This site asks a binder to handle two kinds of chemistry at once: exposed aromatic and aliphatic side chains that need covering, and, right beside them, charged groups and loop backbone that need polar partners if they are to give up water. The target is a NadR/Ttd14 AAA domain-containing protein from Cytophagales, possibly just one domain of it. The structures and binding outcomes here are all predictions, with no experiment behind them.

Target: MPLYIISGGPGAGKTTLLGALRAAGFAGADEVSRQLIQEQVALGSSRVPWRDLAGFAELALARMVADYEAAVQRGGVTFFDRGLPDIVAYLEVAGLPVPAACYAAVDAHPYQPLVFLAPPWAEIYVNDAERWQTFAEATALHGVLRRIYQRLGFAVLELPKTPVAARVAFVRAAAGL

Starting design, a 63-residue minibinder: MLTKRQERKAALWLVAIDFIDDSGNEEIREEFLRRFEEIQKENPDGTREENLAIFADELYDER

Computed backbone of the complex, before any changes:
């Protein structure tokens, strides 16, 4: 199944790339955390990353599995804005146990073994004066994310720090699309 | 200077910050930036990680 993950942190141009891939005719699956956070805040729930990351991860797991299964049903090429391995990664970074269900979900929902990782790059990152995460922190998290994806069996391709059209060309060439 | 407890609390925030910054949820981001700025002013000798640990204690201890 031609199901690809695009991952990376803030300030990496991931949203713009996914928009351009959609404009080129490829299906996309949106990152789940934005809507989940909005839903939990509206409910007055504590299942948000800053209060209960493990509980939030359970919600994200369920939503990502649903998105994966919908992409399989639809068929064709789909680019996921993060995937199930990112849940494993963020729990590990936070020093929390990764439930067996997370690993089981990763094993049961195989993506293409090629992941595209959007690195933080200074021009995009430092121009957002309101960003809370520092560039050094973003760089460190990128390194951890790369290592965790490799441990889970992915070949990691770092996206070039170029305008979006060149990034689309890079992705299409690497994926044979 | 960080204890193991402080390291764990700061690590939780590094992940939470990533979700907040990447989410596009500007109201939550502005609220948390403002509160963190206050914590930094209250603890001017504290490192970023020490002040993140303080903020995490503030939120995770609330029920």
């Amino acid at each position: 199944m031609p199901l690809y993950i695009i991952s990376g942190g803030p300030g990496a141009g991931k949203t713009t790339l996914l928009g351009a891939l959609r404009a080129a005719g490829f299906a996309g699956a949106d990152e789940v955390s934005r809507q989940l956070i909005q839903e939990q805040v509206a409910l007055g729930s504590s299942r948000v990353p800053w209060r209960d990351l493990a509980g939030f991860a359970e919600l994200a797991l369920a939503r990502m599995v649903a998105d994966y299964e919908a992409a399989v049903q639809r068929g064709g090429v789909t680019f996921f804005d993060r995937g199930l391995p990112d849940i494993v990664a963020y729990l590990e970074v936070a020093g929390l146990p990764v439930p067996a269900a997370c690993y089981a979900a990763v094993d049961a929902h195989p993506y293409q073994p090629l992941v595209f990782l959007a690195p933080p790059w200074a021009e995009i990152y430092v121009n957002d004066a309101e960003r809370w995460q520092t560039f050094a922190e973003a760089t460190a998290l990128h390194g951890v994310l790369r290592r965790i994806y490799q441990r889970l069996g992915f070949a990691v391709l770092e996206l070039p720090k170029t305008p979006v059209a060149a990034r689309v060309a890079f992705v299409r060439a690497a994926a044979g699309l | 200077m960080l204890t193991k407890r402080q390291e764990r609390k700061a690590a939780l925030w590094l992940v939470a910050i990533d979700f907040i910054d990447d989410s596009g949820n500007e109201e939550i981001r502005e609220e948390f930036l403002r509160r963190f700025e206050e914590i930094q002013k209250e603890n001017p000798d504290g490192t970023r990680e020490e002040n993140l640990a303080i903020f995490a204690d503030e939120l995770y201890d609330e029920r």

The binder has three helices. The first runs along the target's P10, P49, Y90 and A94, while all three contact the target's W50 and W132. Each step edits the working design, the best so far.

## Step 1: A11I/D18E/L33W

A11I/D18E/L33W appears to compromise predicted binding. In helix 1, the longer E18 keeps the hydrogen bond to the target's Y90 but loses the salt bridge to its R82, and I11 trades the target's A94 for V93. In helix 2, W33 meets the target's W132 just as leucine did, so the added bulk finds no new partner.

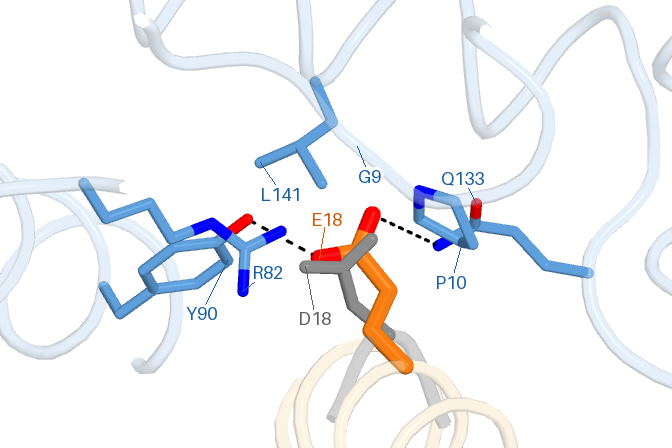
D18E near the target's P10, R82 and Y90, with the old side chain gray, the new one orange and target residues blue. Only one of the repeated predictions is pictured each time, with dashes for its possible hydrogen bonds; a bond that most other predictions lack is treated as absent in the text.

## Step 2: I17V/N25D/R48Y

For I17V/N25D/R48Y, the computed verdict is strongly destabilizing for binding. No reliable pose emerges, so we can only ask what was taken away. The binder's R48, in helix 3, paired with the target's E137 and hydrogen-bonded to its W132 backbone; tyrosine cannot supply that charge. I17V also trims a side chain lying against the target's W132 and Q133, while loop position 25 had no regular partner.

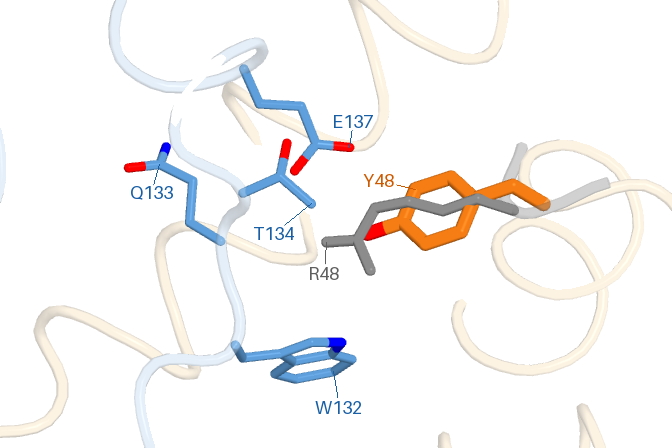
R48Y, laid onto the earlier pose, beside the target's W132, T134 and E137.

## Step 3: R48M/L52V/E62A

R48M/L52V/E62A against the working design: a large predicted advantage to the working design. The placement is again uncertain. Methionine has much of arginine's reach but none of its hydrogen-bond donors. The other helix 3 edits shorten a contact with the target's W132 and remove a salt bridge to its R51.

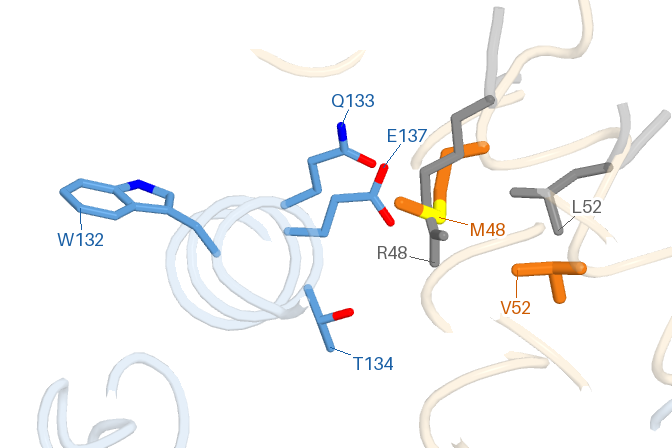
R48M and L52V with the target's W132, Q133, T134 and E137.

## Step 4: I28A/F36M/R48K

In the model, I28A/F36M/R48K appears to weaken binding severely. The complex has no trustworthy geometry. Lysine keeps the charge, though it may not span the target's E137 and W132 backbone as a guanidinium does. But helix 2 also changes where it covers the target's W50 (through I28) and W132 (through F36), so lysine cannot be blamed alone.

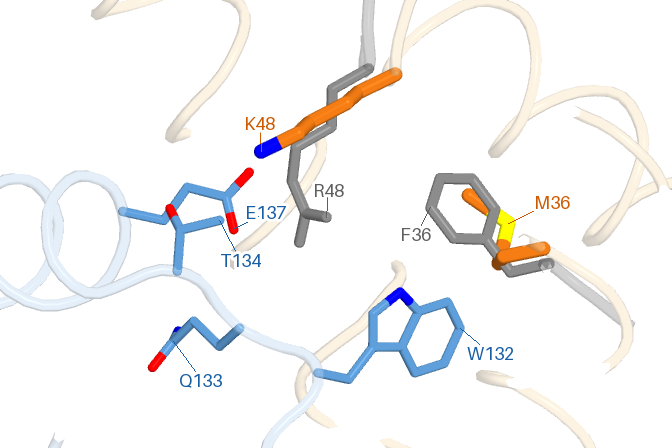
R48K and F36M, laid onto the earlier pose, near the target's W132 and E137.

## Step 5: L14I/L33V/R48L

The predicted verdict on L14I/L33V/R48L is heavily destabilizing for binding. There is no dependable pose to inspect. Leucine at 48 offers the target's E137 nothing polar, and positions 14 and 33, which touched the target's E137 and W132 respectively, become β-branched, which helices tolerate less well.

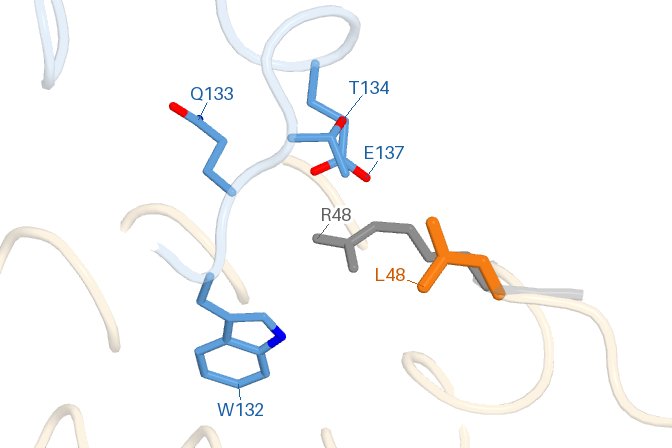
R48L, laid onto the earlier pose, next to the target's W132, T134 and E137.

## Step 6: D21N/R48H/E62A

D21N/R48H/E62A versus the working design: predicted binding favors the working design. Here the complex keeps a defined pose. H48 hydrogen-bonds to both the target's W132 backbone and E137, though without the salt bridge, which suggests that bridging these groups helps seat the binder. In helix 1, D21 engaged the backbone of the target's W132 and Q133, whereas N21 bonds only to W132. A62 gives up the target's R51.

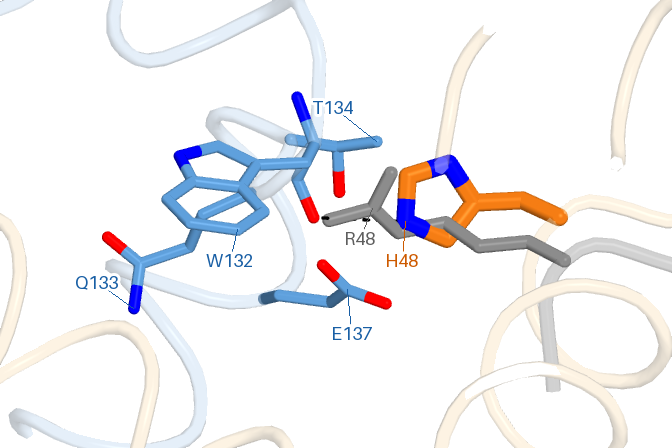
R48H with the target's W132, T134 and E137.

## Step 7: A16V/S23A/F32L

A16V/S23A/F32L appears to lower computed affinity. The edited positions keep their partners: V16 the target's P49 and W50, L32 both target tryptophans, and A23 the target's R34. Elsewhere, the binder's D21 loses its bond to the target's W132 backbone. A small shift in seating is plausible, but the contacts do not identify the cause.

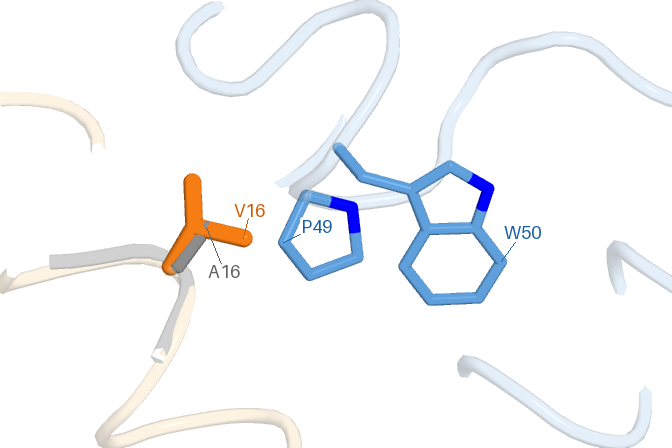
A16V beside the target's P49 and W50.

## Step 8: L14K/L33K/Y60A

For L14K/L33K/Y60A, the computed verdict is strongly stabilizing for binding. K33 still lies against the target's W132 and adds a hydrogen bond to its E130 backbone, a natural job for a greasy stem with a polar tip. The binder's K14 stays against the target's E137, a sensible place for positive charge, although no salt bridge appears. A60 abandons tyrosine's contacts with the target's P49, W50 and R51, so those seem dispensable. The credit cannot be divided, and all three edits enter the working design.

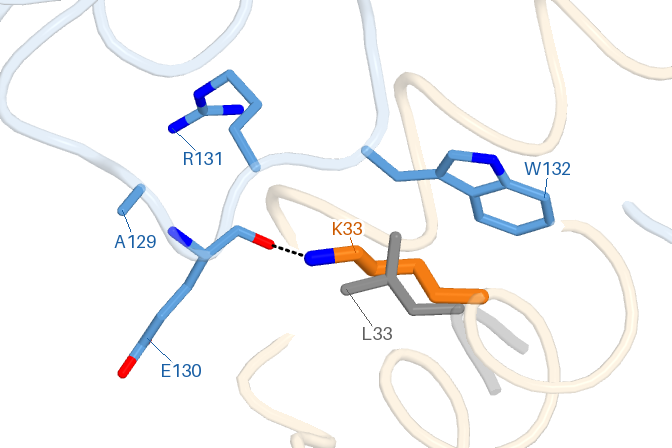
L33K along the target's A129, E130, R131 and W132.

## Step 9: D18P/E30Y/F55W

Set D18P/E30Y/F55W against the working design, and predicted binding falls far behind. P18 loses the salt bridge to the target's R82 and the hydrogen bonds to its Y90 and Q133; proline probably strains helix 1 as well. Y30 finds no lasting partner, and W55 meets the target's W132 as phenylalanine did.

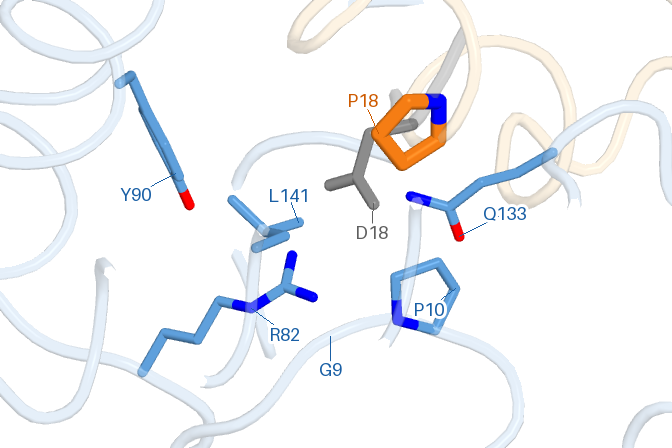
D18P among the target's P10, R82, Y90 and Q133.

## Step 10: L12K/I17L/R29I

L12K/I17L/R29I appears to cut predicted affinity sharply. The binder's R29, in helix 2, held the target's E130 by both charge and backbone, and isoleucine can do neither. L17 keeps the target's W132 but loses Q133. K12 makes fuller contact with the target's A94 and L96, but brings a charge to a nonpolar patch, which may be costly.

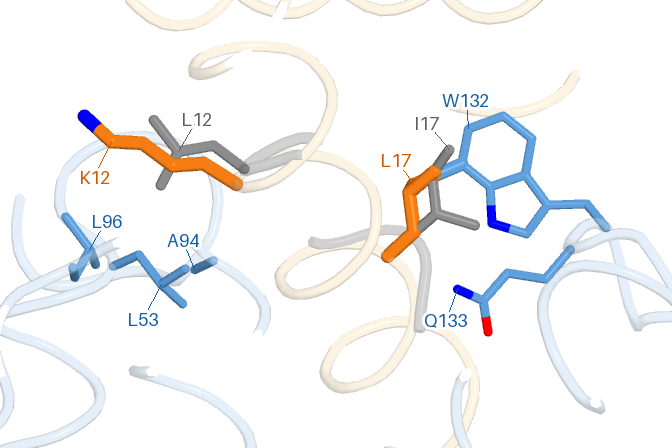
L12K and I17L with the target's L53, A94, L96, W132 and Q133.

## Step 11: A16L/F19Y/K33A

The model's verdict on A16L/F19Y/K33A is markedly destabilizing for binding. No convincing pose is found. Crowding is one possibility: A16 sat against the target's W50, and F19 was surrounded by its S33, P49, F56 and Y90, perhaps leaving no room for a hydroxyl. K33A also removes the bond to the target's E130 backbone.

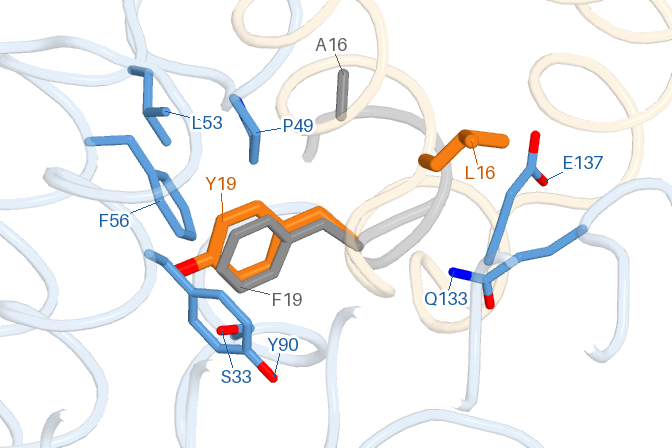
F19Y and A16L near the target's S33, P49, F56 and Y90.

## Step 12: D18A/D22Y/K33Y

D18A/D22Y/K33Y versus the working design: the working design leads by far in predicted binding. The binder shifts position. Both helix 1 carboxylates that paired with the target's R82 are gone, and Y22 bonds to the target's W132 instead. Y33 leaves the target's E130 and W132 for R131. Losing so many polar attachments together probably lets the helix slide.

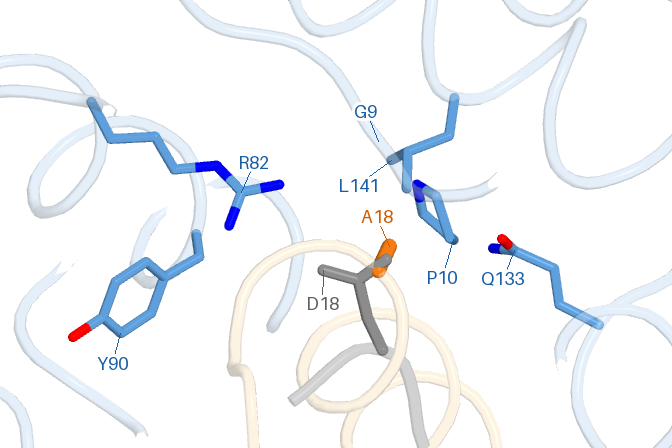
D18A near the target's P10, R82, Y90 and Q133.

## Step 13: D18G/K33F/F55K

Computationally, D18G/K33F/F55K appears to damage binding badly. G18 only grazes the target's Q133, and glycine tends to loosen a helix. F33 covers the target's E130 to W132 but cannot donate lysine's hydrogen bond. K55 lets go of the target's W132, and the binder's D22 loses its salt bridges to the target's R34 and R82, gaining one to R131.

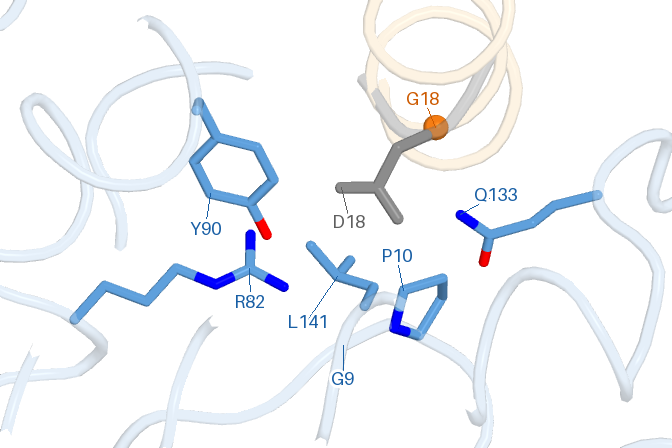
D18G with the target's P10, R82, Y90 and Q133.

## Step 14: D22S/R29K/F36Y

For D22S/R29K/F36Y, the predicted verdict is roughly neutral for binding. S22 gives up salt bridges to the target's R34 and R82, but also escapes the repulsion of its E31, so the effects may cancel. K29 loses the salt bridge to the target's E130 while keeping the backbone hydrogen bond, and Y36 still covers the target's W132. The edits are not retained.

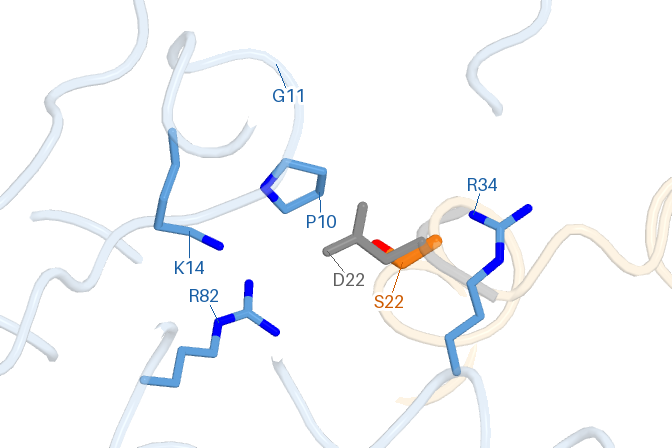
D22S near the target's P10, K14, R34 and R82.

## Step 15: D18N/F19I/R63Q

D18N/F19I/R63Q against the working design: the predicted advantage goes to the variant. N18 gives up the target's R82 and Y90, keeps the hydrogen bond to its Q133 and now touches its L141. Charge is evidently not essential here; given the glutamate, proline, alanine and glycine variants, a short polar side chain may be what counts. I19 keeps the target's P49, F56 and Y90. At the C terminus, Q63 hydrogen-bonds to the target's R51, which arginine would tend to repel. All three edits are carried forward, their separate effects unknown.

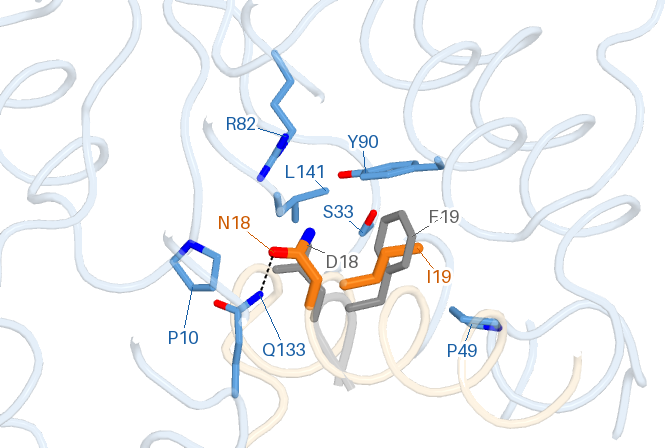
F19I and D18N among the target's P49, R82, Y90, Q133 and L141.

## Step 16: R29E/K33L/Q63R

R29E/K33L/Q63R appears to compromise modelled binding severely. E29 and L33 both still touch the target's W132, but their hydrogen bonds to the backbone at its A129 and E130 vanish, and an acid replaces the partner of the target's E130. R63 loses the target's R51. Nonpolar cover alone seems insufficient along this loop.

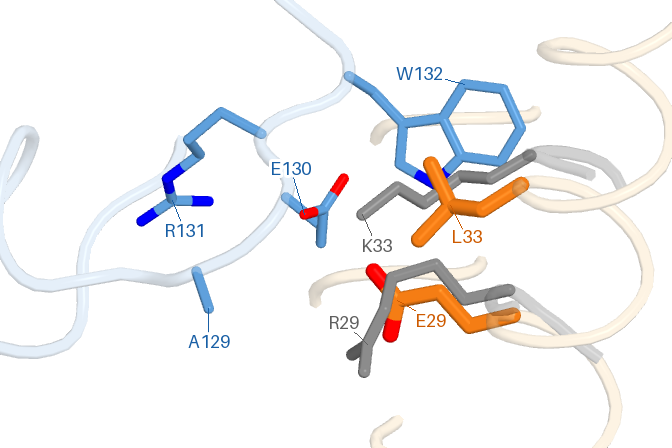
K33L and R29E beside the target's A129, E130, R131 and W132.

## Step 17: A11G/S23A/R29Y

The computed verdict on A11G/S23A/R29Y is destabilizing for binding. Y29 leaves the target's E130 and bonds to its W132 backbone, while the binder's D21 loses that same partner, perhaps displaced. G11 all but loses the target's A94. A23 keeps the target's S33 and R34 and adds a backbone hydrogen bond to the latter.

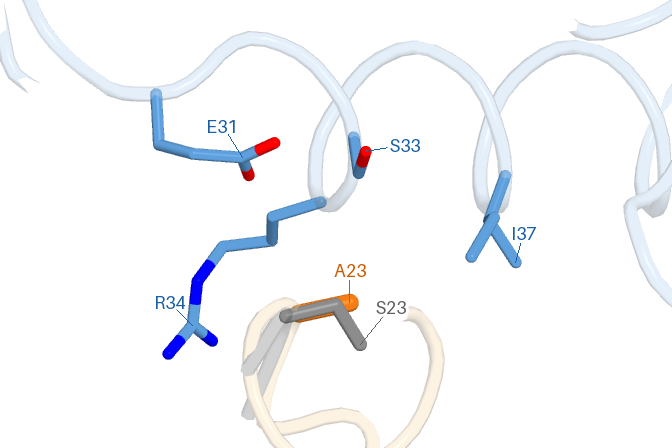
S23A near the target's S33, R34 and I37.

## Step 18: I17M/D21E/N25F

I17M/D21E/N25F versus the working design: a wide predicted margin for the working design. E21 forms a salt bridge with the target's R131 but drops the backbone bonds to its W132 and Q133, suggesting that the extra methylene overshoots. F25 swaps hydrogen bonds to the target's R34 and Q38 for nonpolar contact with I37 and Q38. M17 loses the target's Q133.

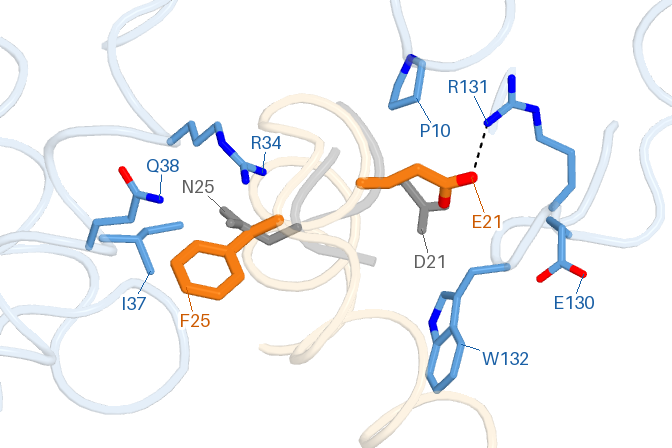
D21E and N25F with the target's R34, I37, Q38, R131 and W132.

## Step 19: D21R/N25Q/I28L

D21R/N25Q/I28L appears to reduce predicted affinity greatly. R21 reaches the target's Q133 but no longer holds its R131 or W132; a long cation is probably a poor substitute for a compact acceptor. Q25 keeps the target's R34 backbone but loses Q38, and L28 stays against the target's W50.

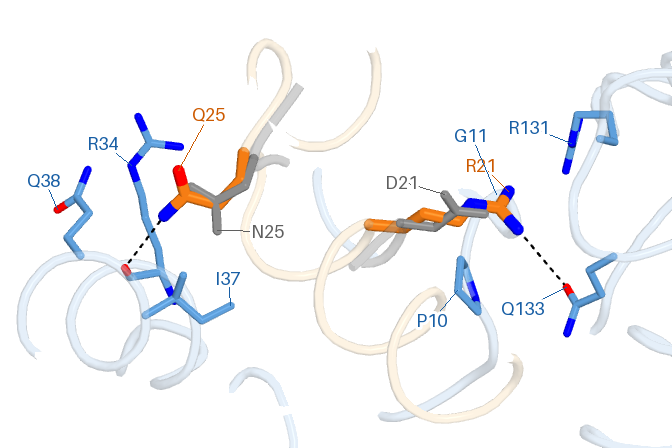
D21R and N25Q near the target's P10, R34, Q38, R131 and Q133.

## What this target wants

The best design overall comes from step 15 and carries L14K/D18N/F19I/L33K/Y60A/R63Q. Its modelled interface is confident, and its predicted binding is far better than at the start.

Final design: MLTKRQERKAALWKVAINIIDDSGNEEIREEFKRRFEEIQKENPDGTREENLAIFADELADEQ

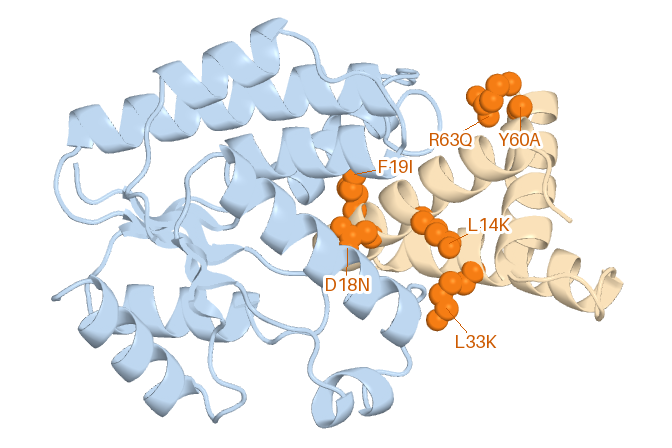
The whole final complex, with the target pale blue, the binder pale orange and the side chains that differ from the start as orange spheres.

The predictions favor a binder that covers the target's tryptophans while hydrogen-bonding to the backbone from its A129 to Q133. Since every step combines edits, the preferences at individual positions are inferences.

The binder's polar attachments are R48, bridging the target's W132 backbone and E137; D21, gripping the backbone of its W132 and Q133; and arginine or lysine at 29 with lysine at 33, reaching its E130 backbone. A short polar residue suits position 18, preferably asparagine in the company of I19 and Q63. The binder's N25 bonds to the target's R34 and Q38, and its K14 lies beside the target's E137.

The nonpolar cover comes from the binder's W13, I17, I20, I28, F32, F36 and F55 around the target's W50 and W132, and from V15 and I19 near the target's Y90. Position 16 seems best kept small. The binder's Y60 appears expendable, and D22 replaceable by serine.

The predictions argue against replacing the binder's R48 or D21, putting nonpolar or aromatic residues at 29 and 33 or an acid at 29, and placing proline or glycine in helix 1. A new salt bridge or extra bulk is not expected to repay lost hydrogen bonds to the target's backbone.